Nanobody variants against osmotically inducible protein C

The target is bacterial osmotically inducible protein C.

Target sequence: MQTYQVRVERVDAQHARAFVRSYALELGARRADTEAGFNPVETLLAATGACLLTSLQFVAETSRIPLDDARVELEATRQDKPPILTRIHYNLHLQSPAPQERLQQLVALAQRNSTVLQTLAQAVELEGTWEVVP

Starting nanobody: DVQLVESGGGLVQPGGSLRLSCAASGFTFSIYDMGWFRQAPGKEREFIGSIHRNGRIVFYAVSEKGRFTISRDNSKNTLYLQMNSLRPEDTAVYYCAAIKIEGLTSSNYWGQGTLVTVSS

A model of the two together, with the target as the first chain:
Amino acid sequence: MQTYQVRVERVDAQHARAFVRSYALELGARRADTEAGFNPVETLLAATGACLLTSLQFVAETSRIPLDDARVELEATRQDKPPILTRIHYNLHLQSPAPQERLQQLVALAQRNSTVLQTLAQAVELEGTWEVVP
Amino acid sequence: DVQLVESGGGLVQPGGSLRLSCAASGFTFSIYDMGWFRQAPGKEREFIGSIHRNGRIVFYAVSEKGRFTISRDNSKNTLYLQMNSLRPEDTAVYYCAAIKIEGLTSSNYWGQGTLVTVSS
Repeated sequence: MQTYQVRVERVDAQHARAFVRSYALELGARRADTEAGFNPVETLLAATGACLLTSLQFVAETSRIPLDDARVELEATRQDKPPILTRIHYNLHLQSPAPQERLQQLVALAQRNSTVLQTLAQAVELEGTWEVVP
Repeated sequence: DVQLVESGGGLVQPGGSLRLSCAASGFTFSIYDMGWFRQAPGKEREFIGSIHRNGRIVFYAVSEKGRFTISRDNSKNTLYLQMNSLRPEDTAVYYCAAIKIEGLTSSNYWGQGTLVTVSS
């Protein structure tokens, strides 16, 4: 069993800072302010993407599926009442010579083995697309 | 033994729609991911889309996004593919797949396929 701890502090009217071990992360902390940095939803999406990319690399290595590079674009849909995310869409760009059946397996295994995606799937609809890029 | 039987294929004109079904038996449908692939003559089998066992997580090939919708009904042990705005290049044998995931391994089990022909 693993536990995780993060401390978050207000820095000023527009900013917060998160701390873990020797690392710090600057966050936007003002509602509707697009100039203050990543807002909480954007930070959630970034963590989701990072978890997916980490899982893709791990599965590719473990299952010996060639994966030369990967990137992901994410979008979330929010409703106003109550204020929740209802859907996250992500599009994977995979650089790989593997056949499509192997890439389908890679993506399915990566999603299944991603702590963040599996947690979010309990509350949010997840829709993925993937494509091979040169 | 995993058994998958596709149906709903046939001849359709360009711009038309078809709904494919895949009836599953011989396994606990609700714990498998499910998917659709197709194979045109002389081409490799091509991924269309897949759907998680919980029905809430879907994947699509980017080229098919917006035209095709995958869904499942665990109470009927049935997988569906709704295909809209069909084009001649969609002509292929369409295969249902049961996707078994155990830890870090994945296996696909296939149906016999159903032919879809899109032609004037």

Every structure and change in binding described here is a computational prediction, not an experimental observation.

1. The first candidate makes R56->Y in CDR2 and L104->I in CDR3 (numbered sequentially along the chain). R56 hydrogen-bonds to the target's backbone at A121 and L126, while L104 rests against target F58 and T62. Predicted affinity holds about level, and the starting design remains the parent sequence. Y56 only grazes target E125 and L126, and I104 keeps T62 but loses F58, suggesting some tolerance at both positions.

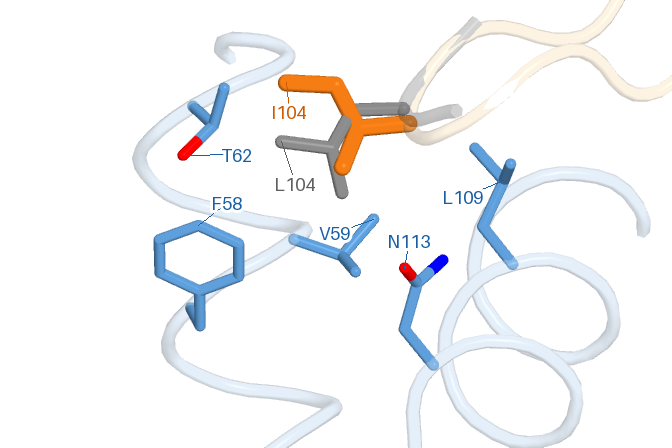
L104->I, with the old side chain in gray, the new one in orange, and target residues including F58 and T62 in blue. Dashes in these pictures mark polar contacts in a single prediction; some don't hold up in repeat predictions, and the text doesn't count them.

2. Next come V58->A and L104->N. The binder's V58 pairs backbone to backbone with target L126 and G128 and leans on E127; L104 lies on target F58 and T62. This candidate scores below the parent sequence and has no reliable pose. Polar asparagine may suit that partly nonpolar patch poorly, though the alanine could also contribute.

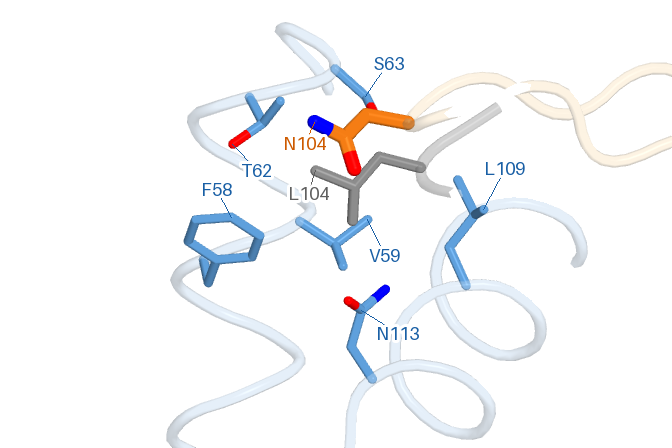
L104->N beside target F58, T62 and S63.

3. D33->N alters the CDR1 residue that forms a salt bridge with target R112, and V58->T alters the one against target E127. Predicted affinity falls. The binder cannot be placed with confidence, but losing the negative charge opposite R112 is a plausible cause.

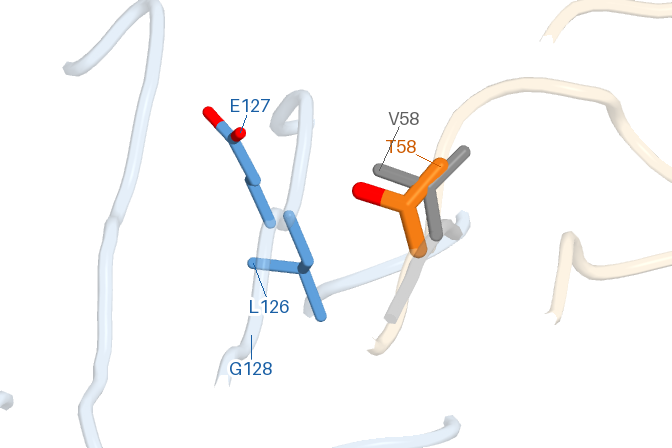
V58->T alongside target L126, E127 and G128.

4. L104->S and T105->M change neighbors in CDR3, where the leucine contacts target F58 and T62 and the threonine just reaches target L109. The pair is predicted to diminish binding. No dependable structure emerges; serine may be too small and polar to replace leucine, but the methionine's effect cannot be separated.

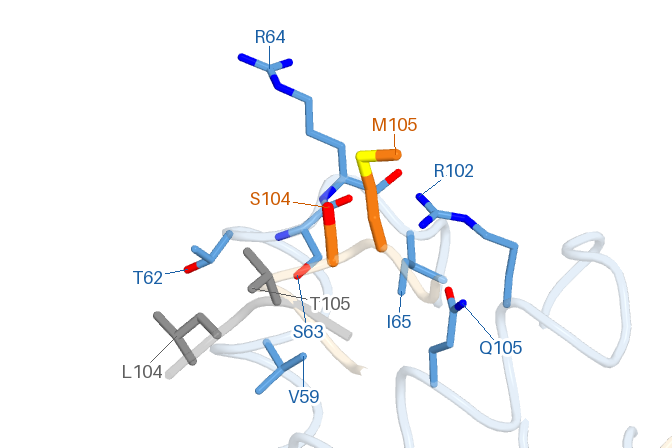
L104->S and T105->M overlaid on the parent sequence's pose, with target T62, S63 and R64.

5. This candidate combines V58->T, next to target E127, with S107->T, at a CDR3 position lacking any steady target contact. Predicted affinity rises, and both substitutions enter the parent sequence. T58 keeps the backbone pairing but no longer packs against E127, T107 stays clear of the target, and binder L104 loses a backbone hydrogen bond to target S63. Threonine suits a strand, but the contacts do not explain the gain.

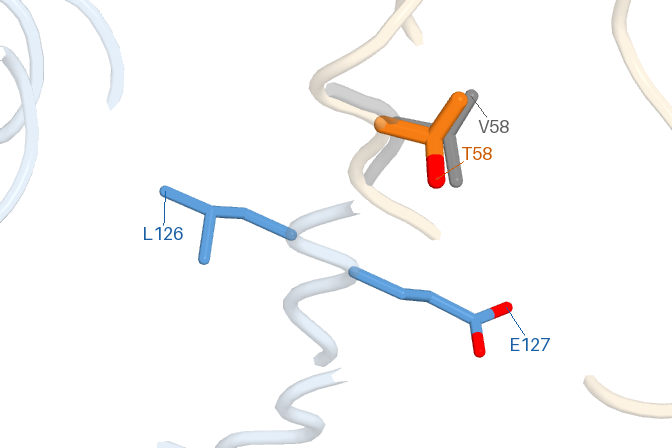
V58->T next to target L126 and E127.

6. Two lysines enter CDR2 through R56->K and F59->K. R56 hydrogen-bonds to the backbone of target A121, A123 and L126, and F59 nestles among target Y90, V107, Q111 and G128. Predicted affinity decreases sharply, leaving no trustworthy pose. Putting a charge in the ring's largely nonpolar seat is the likeliest problem, although neither substitution is tested alone.

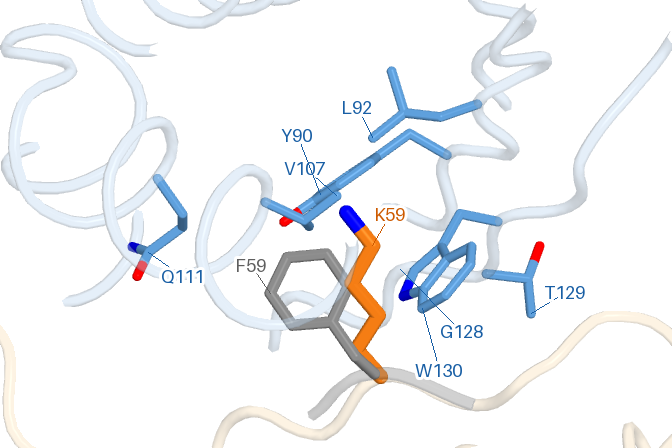
F59->K overlaid on the parent sequence's pose, among target Y90, V107, Q111 and W130.

7. D33->N and H52->T replace two partners of target R112, which make a salt bridge and a hydrogen bond respectively. The result is a poorer predicted binder. Both new residues merely brush target Q111, and binder G103 loses its backbone hydrogen bond to target N113. Together with candidate 3, this suggests that the charge on D33 matters.

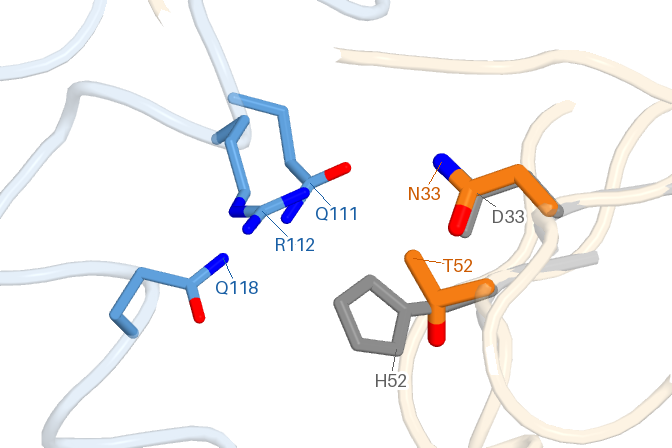
H52->T and D33->N near target Q111 and R112.

8. R53->D reverses a CDR2 charge that sits close to the likewise positive R112 of the target. Predicted affinity increases, and this becomes the parent sequence. D53 forms a salt bridge with R112, while binder H52 shifts from hydrogen-bonding that arginine to packing against it. As the only substitution, D53 earns the credit, most likely for turning repulsion into attraction.

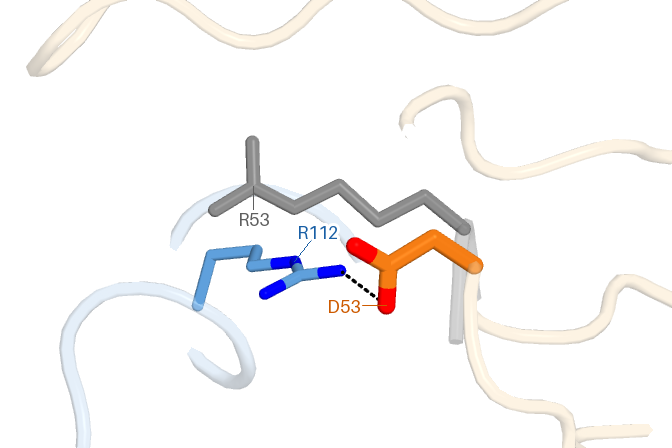
R53->D facing target R112.

9. H52->T now comes with S106->A in CDR3. H52 lies against target R112, and S106 against target L109. The candidate scores above the parent sequence and replaces it. T52 only skims target Q111, but A106 keeps L109 and adds packing and a backbone hydrogen bond with target Q105. A small nonpolar group may fit this helix face better, and D53 may make the histidine dispensable, though the two substitutions share the result.

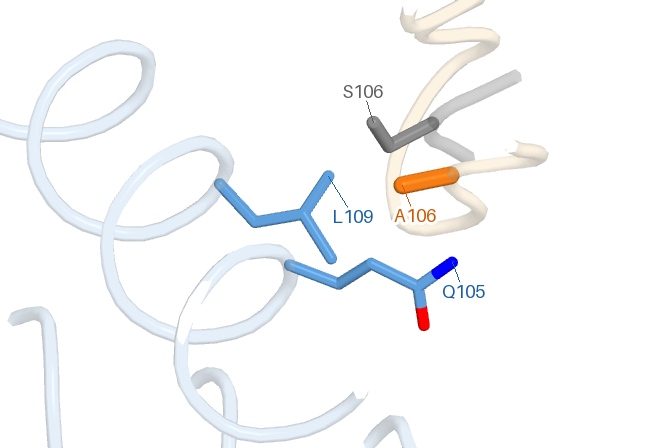
S106->A against target Q105 and L109.

10. I99->L and K100->V alter the start of CDR3, where I99 touches target Q104 and K100 has no lasting target contact. Predicted affinity falls steeply. L99 makes only glancing contact, and the binder's I101 and N108 lose their holds on target A108 and Q105 respectively. The original pair may help shape the loop to fit the helix.

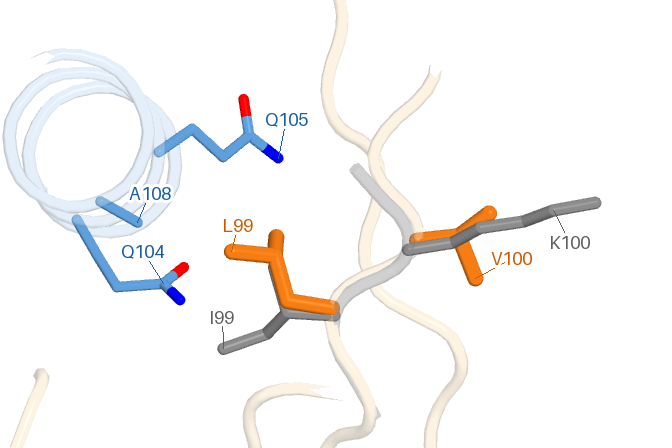
I99->L and K100->V near target Q104, Q105 and A108.

11. The next substitutions are I57->K and N108->K. I57 sits against target A121 and L126, and N108 hydrogen-bonds to target Q104 and Q105. This candidate scores far below the parent sequence. Without a credible pose the reason is uncertain, but lysine seems a poor match for the nonpolar surface under I57.

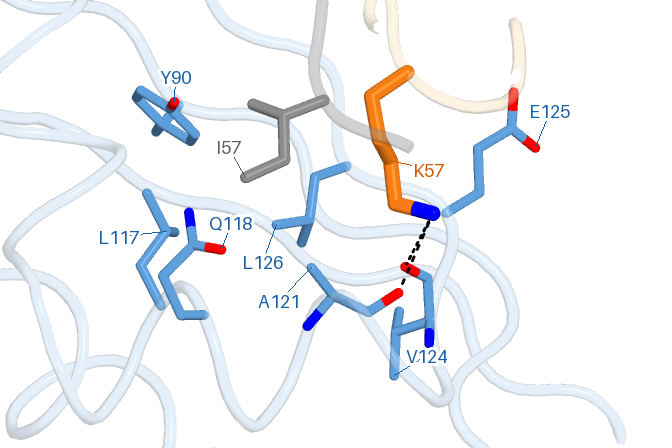
I57->K among target L117, A121 and L126.

12. The same positions take aromatic rings: I57->F by target A121 and L126, and N108->Y by target Q104 and Q105. The combination is predicted to diminish binding greatly. F57 reaches further, to target Q111 and L117, yet Y108 hardly meets the target and the binder's F59, I99 and I101 all lose contacts. Extra bulk at position 57 may push the binder out of its seat.

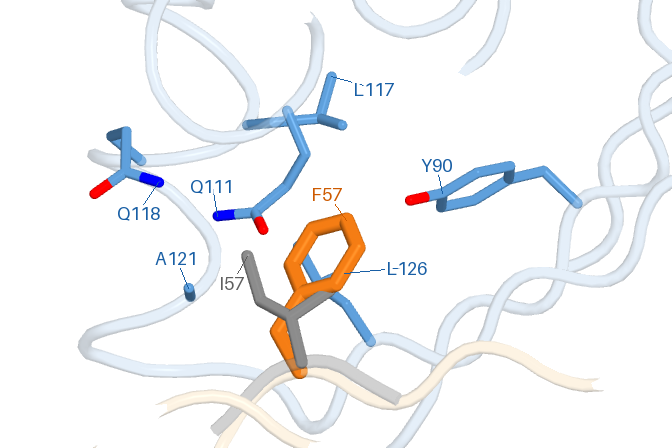
I57->F among target Q111, L117, A121 and L126.

13. R56->N replaces a residue hydrogen-bonded to the backbone of target A121 and Q122, and L104->F enlarges the one on target F58 and T62. Predicted affinity is essentially unchanged, so the parent sequence stays. N56 still touches A121 without those bonds, and F104 adds target N113. Either both substitutions are tolerated or their effects cancel.

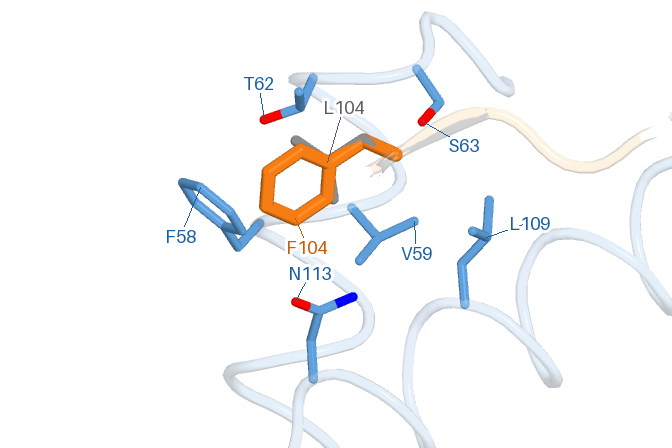
L104->F beside target F58, T62 and N113.

14. T105->S is paired with N108->Y. T105 scarcely reaches target L109, while N108 hydrogen-bonds to target Q104 and Q105. The pair is predicted to boost binding and is carried forward. S105 remains marginal, whereas Y108 hydrogen-bonds to Q104 and lies against both glutamines, and the binder's framework R45 gains a salt bridge with target E101. The contacts point to the tyrosine without isolating it, which makes F57 the stronger suspect in candidate 12.

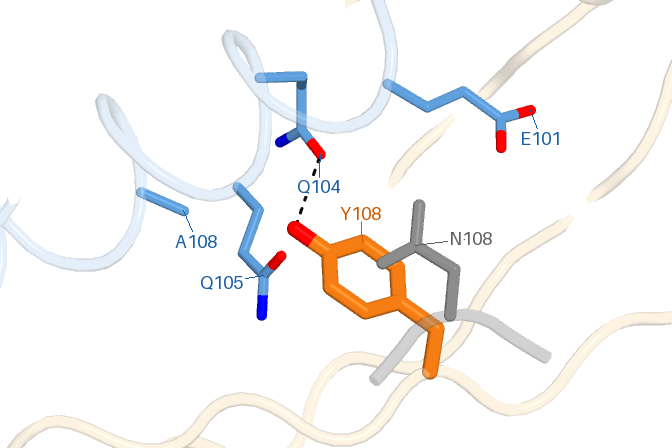
N108->Y with target E101, Q104 and Q105.

15. Y108->M alone replaces the ring that engages target Q104 and Q105. This is a far poorer predicted binder. M108 retains only Q105, and the salt bridge from binder R45 to target E101 disappears. Methionine has neither a flat ring nor a hydroxyl, which probably explains why it cannot stand in.

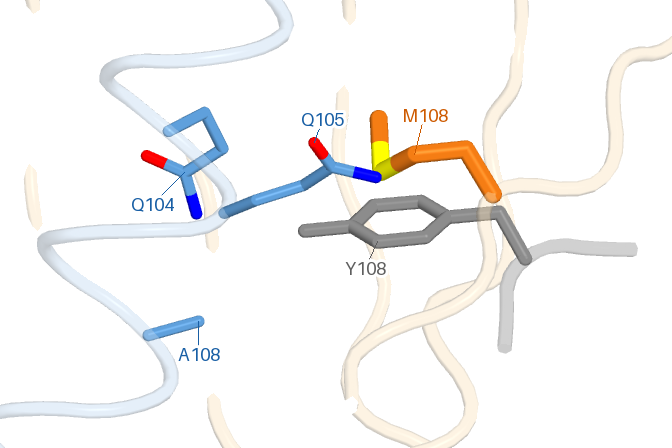
Y108->M with target Q104, Q105 and A108.

The best design overall is candidate 14, with predicted affinity far above that of the starting nanobody. It carries H52->T, R53->D, V58->T, T105->S, S106->A, S107->T and N108->Y.

Final sequence: DVQLVESGGGLVQPGGSLRLSCAASGFTFSIYDMGWFRQAPGKEREFIGSITDNGRITFYAVSEKGRFTISRDNSKNTLYLQMNSLRPEDTAVYYCAAIKIEGLSATYYWGQGTLVTVSS

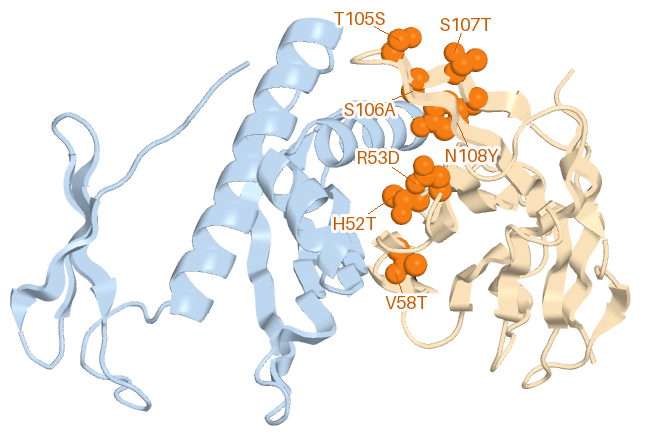
The final complex, with the target in pale blue, the binder in pale orange, and side chains that differ from the start as orange spheres.

The predictions favor a binder that meets target R112 with negative charge, from D33 and D53, and places a tyrosine at position 108 against target Q104 and Q105. Positions 53 and 108 have the clearest support, since each is changed on its own. Along the target strand from L126 to W130, the favored design pairs its backbone through R56, T58, Y60 and V62, with a medium-sized aliphatic residue at 57 and an aromatic ring at 59 covering nearby nonpolar surface. In CDR3, it keeps I99, K100 and I101, a hydrophobic residue at 104 and a small one at 106.

Binder position 56 appears more forgiving. The predictions disfavor arginine at 53 and methionine at 108. On the weaker evidence of paired substitutions, they also argue against neutralizing D33, lysine at 57 or 59, a bulky ring at 57, and small polar residues at 104.